Nanobody variants against a Pseudomonas antidote protein

The target is the addiction module antidote protein from Pseudomonas.

Target sequence: MAEQFTRFDAAEFLKTPEEMAAYLDACFEEDAGDGVLIRAALNDIARAQGMTQVARDAGLGRESLYKALSSTGNPEFATIMKVMKALGLRLHATAI

Starting nanobody, numbered sequentially along the chain: QLQLVESGGGLVQAGGSLRLSCTASGSTELMGWFRQGPGKEREFVAYIFWKSGGAYYADSVKGRFTISRDNAKNTLYLQMNSLKSEDTAVYYCAAFDLAENRIEVWGKGTRVTVSS

This is the structural model for those sequences.
């Protein structure tokens, strides 16, 4: 019952690198400062590009990537940077 | 607990317009509209990020539907233009839990019928 009504996957609508970057930027705006929404956004983008391919490009095992980006994951920053590169994304900072 | 109440549904002629509203009892990060046509599965229509206002649309409604929100009123809108018979459905407001990657709350729905 609940699963049937919770089948929404933002990743299905992320088609271009520009859309993926904009999605991540929006999640930065929504994040409470603890990175939870950022990890969730990276998971959505990785699923949109293909978890197996992203893991390969990031130099990670497929299960390691899945676990790192899961709702209970707490990946190291180095892992996040490898994932960002594999996704074709670059971090930059702006003043808030 | 978050509650969502939709309104604005009704009967409209093909080519016409209709505006749906969804009032939320609290705040959330991402809200959207879904619809379920006769004999069909519930499908995505559009979503909007609450703070940034970034909006995303299903291909079938791009250019015809506009999602928006009014932060002061805690209200989500869906402006539907150039309506087609294929847009006939019950429209549901939903709040998405980004951290858990699922729909947290559904509204009860509002019916839209597009006649030719």
């Amino acid at each position: 019952m609940a699963e049937q009504f919770t089948r929404f996957d933002a990743a299905e609508f992320l088609k271009t690198p520009e859309e993926m970057a904009a999605y991540l930027d929006a999640c930065f705006e929504e994040d409470a400062g603890d990175g939870v929404l950022i990890r969730a956004a990276l998971n959505d983008i990785a699923r949109a590009q293909g978890m197996t391919q992203v893991a390969r490009d990031a130099g990670l095992g497929r299960e390691s990537l899945y676990k790192a980006l899961s709702s209970t994951g707490n990946p190291e920053f180095a892992t996040i940077m490898k994932v960002m590169k594999a996704l074709g994304l670059r971090l930059h900072a702006t003043a808030i | 607990q978050l509650q969502l109440v939709e309104s604005g549904g009704g009967l409209v002629q093909a080519g016409g317009s209709l505006r749906l509203s969804c009032t939320a009892s609290g705040s959330t990060e991402l809200m959207g509209w879904f619809r379920q046509g006769p004999g069909k599965e519930r499908e995505f229509v559009a979503y909007i990020f609450w703070k940034s206002g970034g909006a995303y649309y299903a291909d079938s409604v791009k250019g015809r539907f506009t999602i928006s929100r009014d932060n002061a009123k805690n209200t989500l809108y869906l402006q539907m233009n150039s309506l087609k018979s294929e847009d006939t459905a019950v429209y549901y407001c939903a709040a998405f839990d980004l951290a858990e990657n699922r729909i947290e709350v559904w509204g009860k729905g509002t019916r839209v019928t597009v006649s030719s």

All structures and binding outcomes here are predicted by a model, and none is an experimental measurement.

1. What happens with F to H at position 49 and I to E at position 103? Binder F49 rests against target Y23, A26, C27 and E30, and binder I103 against target T6 and F8. The variant comes out far behind in the prediction, so the starting design remains the parent. No reliable pose emerges, but making two hydrophobic contacts polar is a plausible cause.

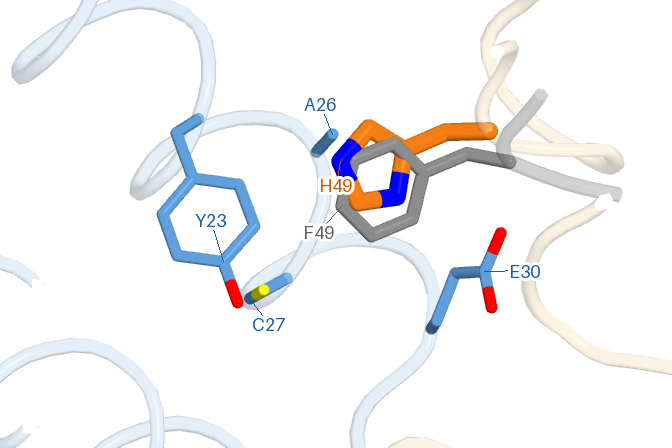
F to H at position 49, with the old side chain in gray, the new one in orange, and target Y23, A26, C27 and E30 in blue. Here and below, any dashes link polar atoms that lie close in one sampled model; only those that persist from model to model count as bonds in the text.

2. How does the binder fare with L to Y at position 98 and N to A at position 101? Its L98 touches target L37, while its N101 only grazes target F8, D44 and R47. The prediction puts this pair far behind the parent. The complex cannot be placed with confidence, so crowding by the larger tyrosine is only a guess.

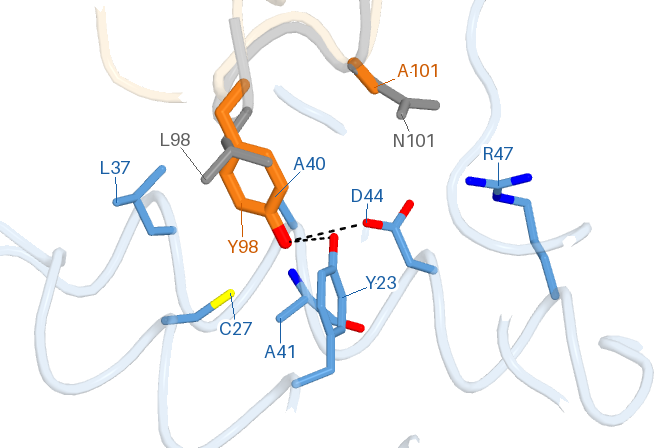
L to Y at position 98 and N to A at position 101, with target residues including L37, D44 and R47.

3. What about Y to R at position 47 and Y to A at position 56? Binder Y47 lies against target F8, and binder Y56 hydrogen bonds to the backbone of target Y23. The variant comes out about level, and the parent stays. The arginine just brushes target Y23 and the alanine has no steady partner, though binder W106 gains target T6. Neither tyrosine seems essential at this stage.

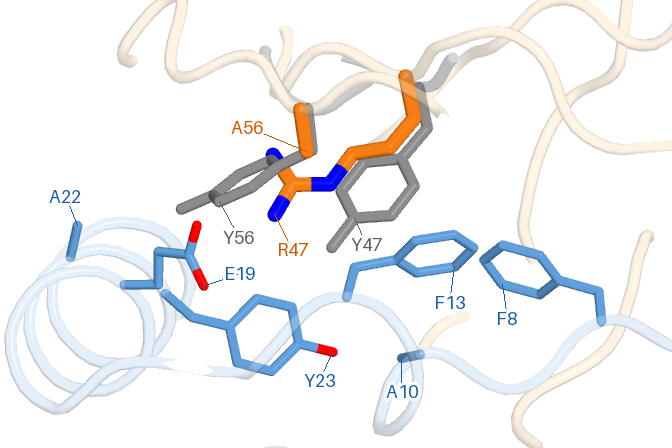
Y to R at position 47 and Y to A at position 56, with target residues including F8, F13 and Y23.

4. Where do Y to I at position 47 and F to N at position 49 lead? The tyrosine meets target F8, and the phenylalanine covers Y23, A26, C27 and E30 on a target helix. This variant lands far behind in the prediction and is dropped. It has no trustworthy pose; small, polar asparagine may be a poor substitute for a ring on that helix.

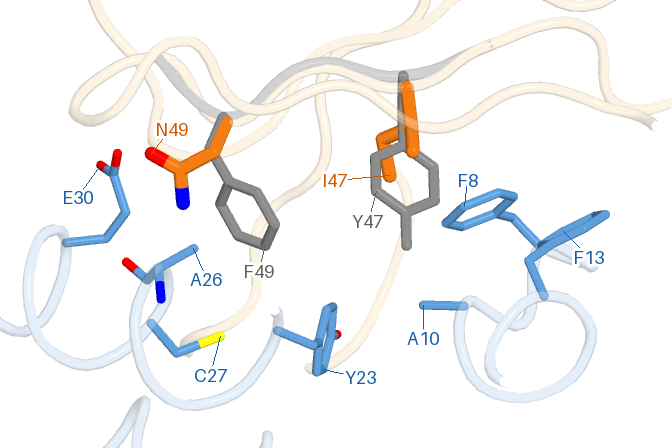
F to N at position 49 and Y to I at position 47, laid onto the parent's pose near target F8, F13, Y23 and A26.

5. What follows from E to Y at position 29 and G to V at position 54? Binder E29 sits against target E30 and L37, and the glycine has no lasting contact. The variant comes out far ahead in the prediction and becomes the parent. Tyrosine keeps both partners, valine reaches target A26, and binder Y56 gains contacts with target L14 and E19. Removing a negative charge beside target E30 and adding nonpolar packing could both contribute.

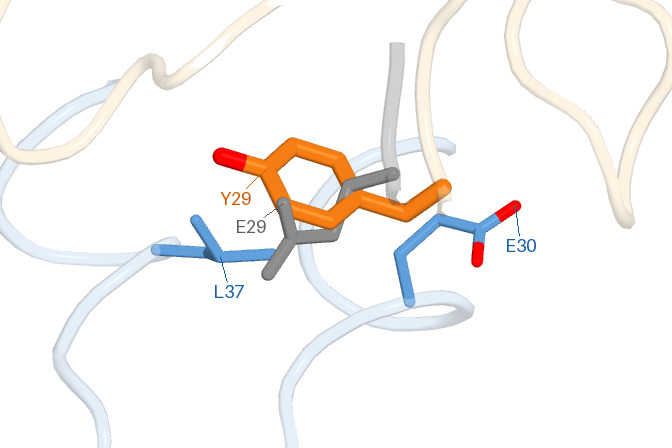
E to Y at position 29, beside target E30 and L37.

6. How do F to Y at position 49 and F to A at position 96 compare with this parent? Binder F49 contacts target Y23, A26 and C27, and binder F96 contacts target F8. The pair falls far behind in the prediction and is set aside. With no dependable pose, the cause is open: the added hydroxyl may fit badly, or alanine may leave a gap beside target F8.

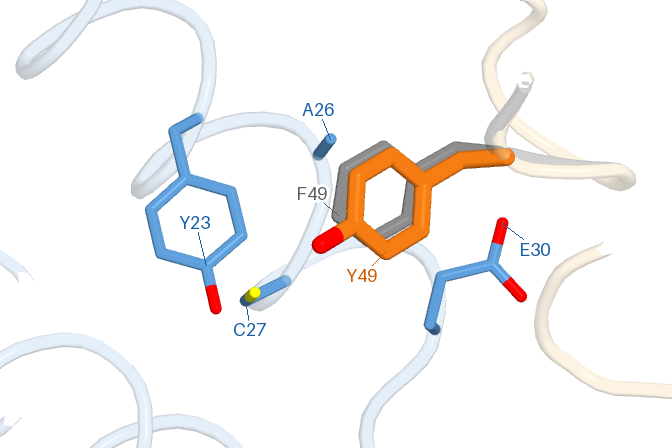
F to Y at position 49, with target Y23, A26, C27 and E30.

7. What is the effect of W to R at position 50 and A to T at position 55? Binder W50 makes a backbone hydrogen bond to target E30, while the alanine has no steady contact. The prediction places the variant ahead, and both mutations carry forward. Arginine keeps the backbone bond and adds a salt bridge to target E30. Threonine finds no stable partner, so charge pairing is the likelier explanation, though it is not tested alone.

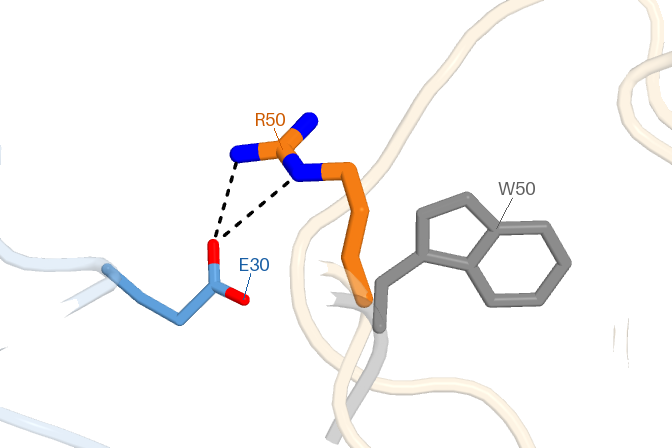
W to R at position 50, next to target E30.

8. What if the mutations are R to G at position 50 and F to K at position 96? The arginine pairs with target E30, and the phenylalanine leans on target F8. This variant comes out far behind, leaving the parent in place. In a shifted pose, glycine retains the backbone bond without the salt bridge, and lysine only skims target F8 and D44. Either loss, or glycine's flexibility, could be responsible.

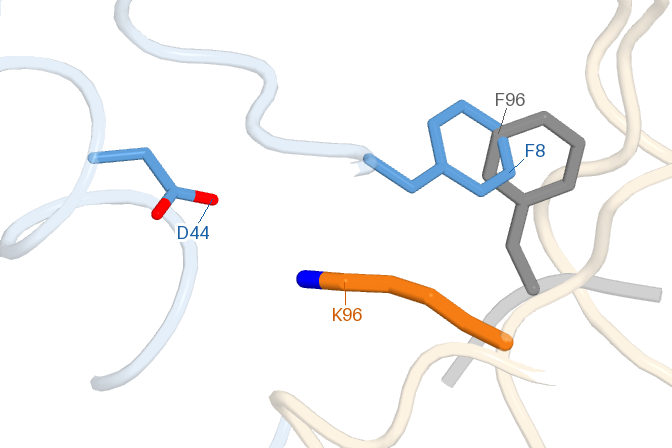
F to K at position 96, with target F8 and D44.

9. What comes of removing two hydroxyls, through Y to F at positions 29 and 56? Binder Y29 touches target E30 and L37, and binder Y56 now touches target F13. The variant ends far behind in the prediction and is not kept. Binder F29 holds the same partners, while binder F56 moves to target L14, E19 and Y23. Elsewhere, binder L98 loses target F8 and Y23, and binder N101 loses a backbone bond to target F8, so the cost may be indirect.

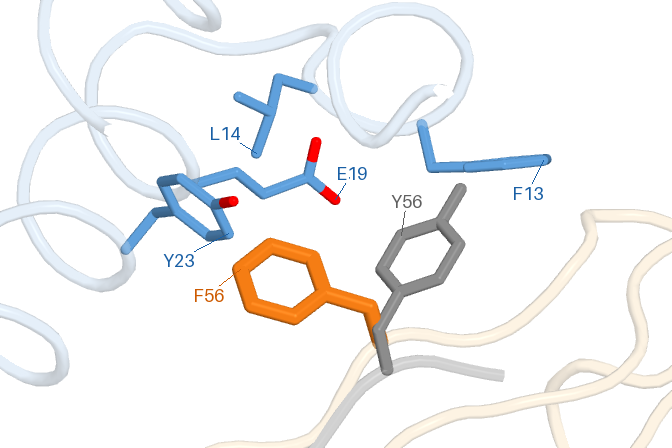
Y to F at position 56, among target F13, L14, E19 and Y23.

10. And if Y to F at position 56 comes with R to A at position 102? Binder Y56 rests on target F13, and binder R102 lightly brushes target T6, R7 and F8. The prediction is roughly a tie, and the parent stays. Phenylalanine again meets target L14, E19 and Y23, and alanine remains marginal. This points to position 29 as the previous variant's problem, although its contacts do not explain why the hydroxyl would matter.

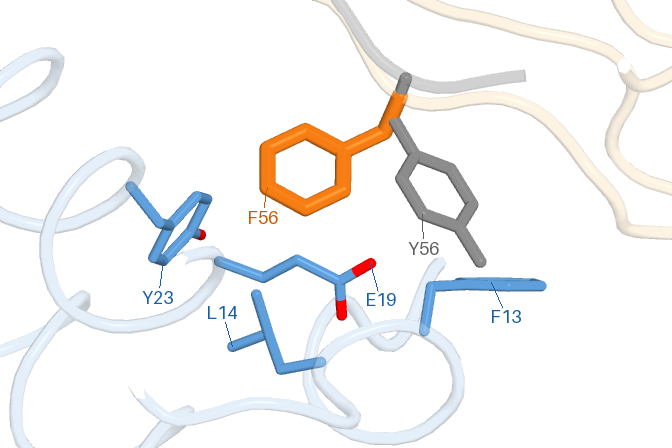
Y to F at position 56, shown with target F13, L14, E19 and Y23.

11. How do R to D at position 102 and I to S at position 103 play out? The arginine is barely engaged, whereas the isoleucine packs against target T6 and F8 and shares a backbone hydrogen bond with that T6. The variant comes out behind in the prediction and is dropped. Aspartate gains a salt bridge to target R7, but serine has no steady contact, and binder N101 loses its backbone bond to target F8. The new charge pair apparently cannot repay those losses.

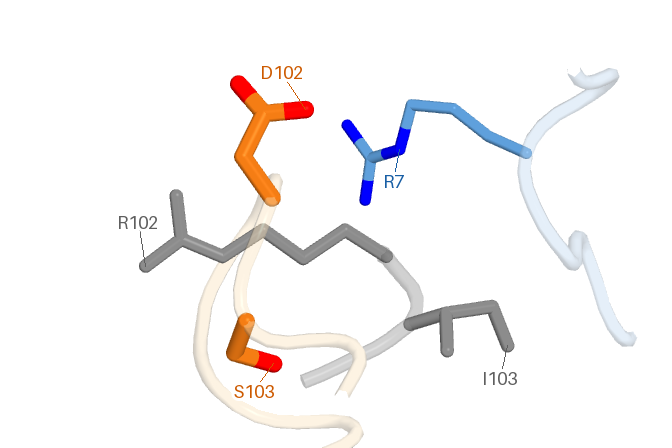
R to D at position 102 and I to S at position 103 near target R7, with the parent laid onto the new pose.

12. What results from Y to L at position 56 and F to K at position 96? The old rings contact target F13 and F8, respectively. This variant comes out ahead in the prediction and takes over as parent. The pose shifts: leucine meets target F13 and E19, and lysine lies along target F8 and hydrogen bonds to its backbone. Binder F34 and Y47 also gain target F13. Lysine may suit this loop by offering both a carbon chain and a donor, but variant 8 suggests that this depends on its neighbors.

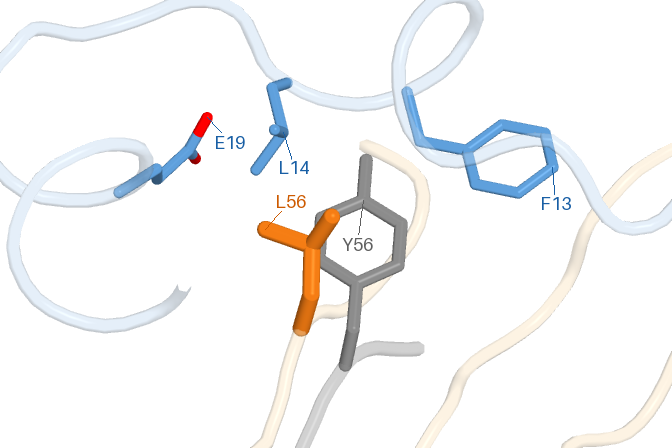
Y to L at position 56, with target F13, L14 and E19.

13. What about going back from L to Y at position 56, along with N to G at position 101? Leucine contacts target F13 and E19, and asparagine now just grazes target S71. The prediction leaves the variant behind the parent, which stays. Tyrosine keeps both partners and adds a bond to the backbone of target F13, while glycine has no stable contact. However, binder Y47 loses target F13 and Y23, and binder V54 loses target A22, hinting that the larger ring disturbs nearby packing in this pose.

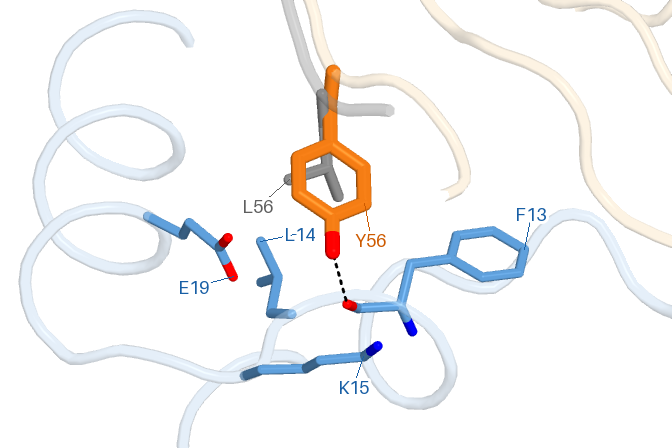
L to Y at position 56, with target F13, L14, K15 and E19.

14. How does the design respond to V to I at position 54 and L to P at position 56? Valine sits on target A22 and A26, and leucine on target F13 and E19. It comes out far behind, and neither mutation is kept. Isoleucine retains only target A22, proline holds no contact, and the binder's salt bridges to target K15 and D44 disappear. Proline may distort the backbone, though the bulkier isoleucine could share the blame.

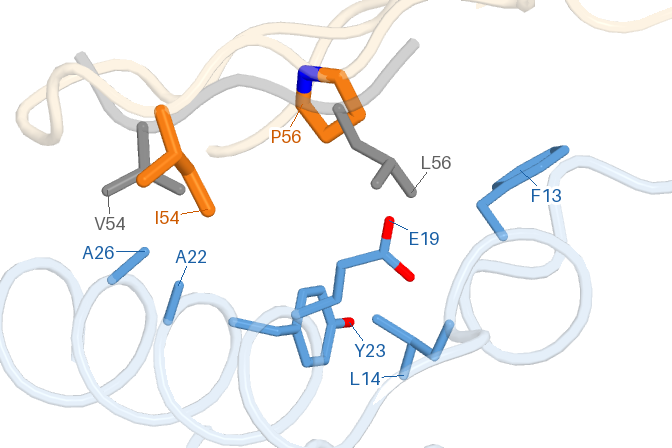
V to I at position 54 and L to P at position 56, with target residues including F13, E19, A22 and A26.

15. What do F to L at position 49 and V to L at position 54 bring? Binder F49 covers target Y23, A26 and C27, and binder V54 covers target A22 and A26. The parent stays, as the variant falls far behind in the prediction. Binder L54 keeps both alanines, but binder L49 misses target C27, and binder D59 loses its salt bridge to target K15. Shape seems to matter along this helix, beyond hydrophobicity alone.

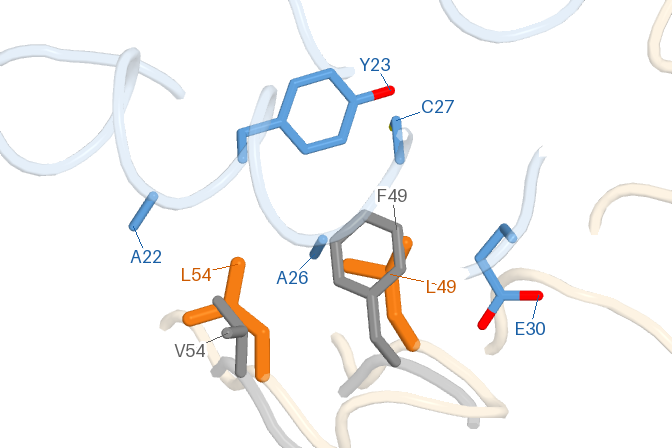
F to L at position 49 and V to L at position 54, with target A22, Y23, A26, C27 and E30.

16. Where do Y to W at position 47 and E to F at position 104 leave the design? Tyrosine touches target F8, F13 and Y23; glutamate lies against target R7 and F8 and hydrogen bonds to the latter's backbone. The prediction ranks this variant far behind, and it is discarded. Tryptophan adds target A10 and L14, but the pose shifts and binder positions 96 and 104 both lose their bonds to the backbone of target F8. Extra packing probably does not replace those anchors.

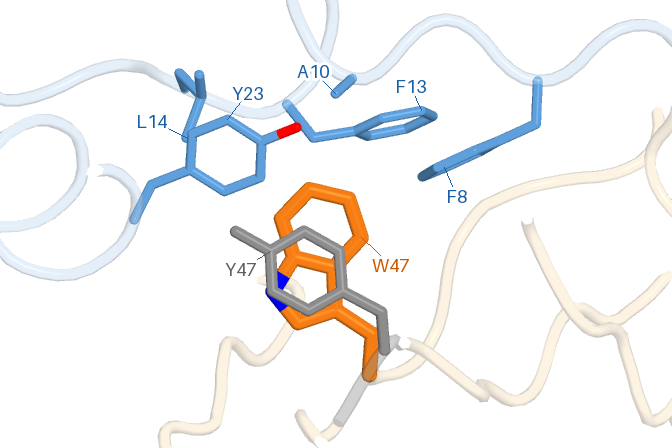
Y to W at position 47, with target F8, A10, F13, L14 and Y23.

17. What happens with Y to A at position 29 and G to P at position 32? Binder Y29 contacts target E30 and L37, and binder G32 scarcely reaches target F8. The variant comes out far behind in the prediction, so the parent stands. Alanine keeps only target E30, proline has no steady partner, and in a shifted pose binder L30 and Y47 both lose target F8. Lost bulk, a constrained backbone or both may account for it.

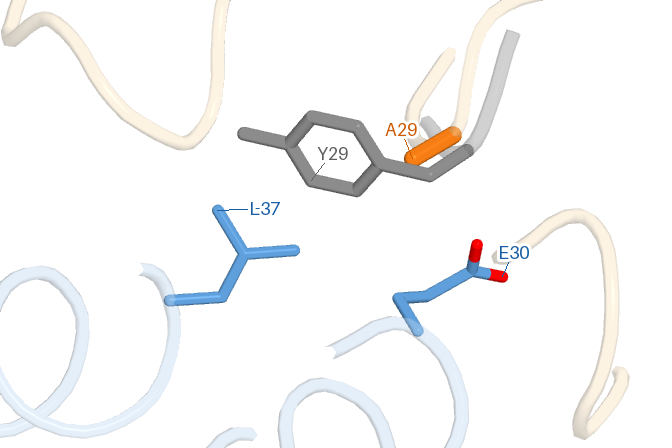
Y to A at position 29, beside target E30 and L37.

The best design overall is variant 12, which comes out far ahead of the start in the prediction and has a confidently modelled interface. It carries E to Y at position 29, W to R at position 50, G to V at position 54, A to T at position 55, Y to L at position 56 and F to K at position 96.

Final sequence: QLQLVESGGGLVQAGGSLRLSCTASGSTYLMGWFRQGPGKEREFVAYIFRKSGVTLYADSVKGRFTISRDNAKNTLYLQMNSLKSEDTAVYYCAAKDLAENRIEVWGKGTRVTVSS

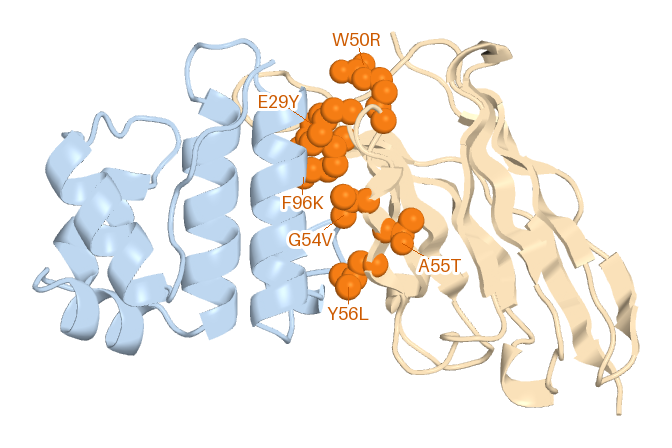
The whole final complex, with the target in pale blue, the binder in pale orange and the side chains that differ from the start as orange spheres.

What does this target want from a binder? Along the target helix bearing A22, Y23, A26 and C27, the predictions favor closely fitted nonpolar side chains: phenylalanine at binder position 49 and compact valine at 54. Every variant that replaces binder F49 falls far behind, though each has a second mutation. Around target E30, they favor tyrosine at binder position 29, which also reaches target L37, and a positive arginine at 50.

Near target F8 and F13, the favored design combines packing with hydrogen bonds. Binder L30, F34, F44, Y47 and L56 supply the hydrophobic surface, while binder K96 and E104 hold the backbone of target F8. Binder D59 and R102 add salt bridges to target K15 and D44, respectively.

Since the mutations come in pairs, the cautions are inferences. The predictions argue against an acid at binder position 29, polar residues at 49 or 103, proline at 32 or 56, and larger rings that gain contacts at the expense of existing packing or bonds to the target's backbone.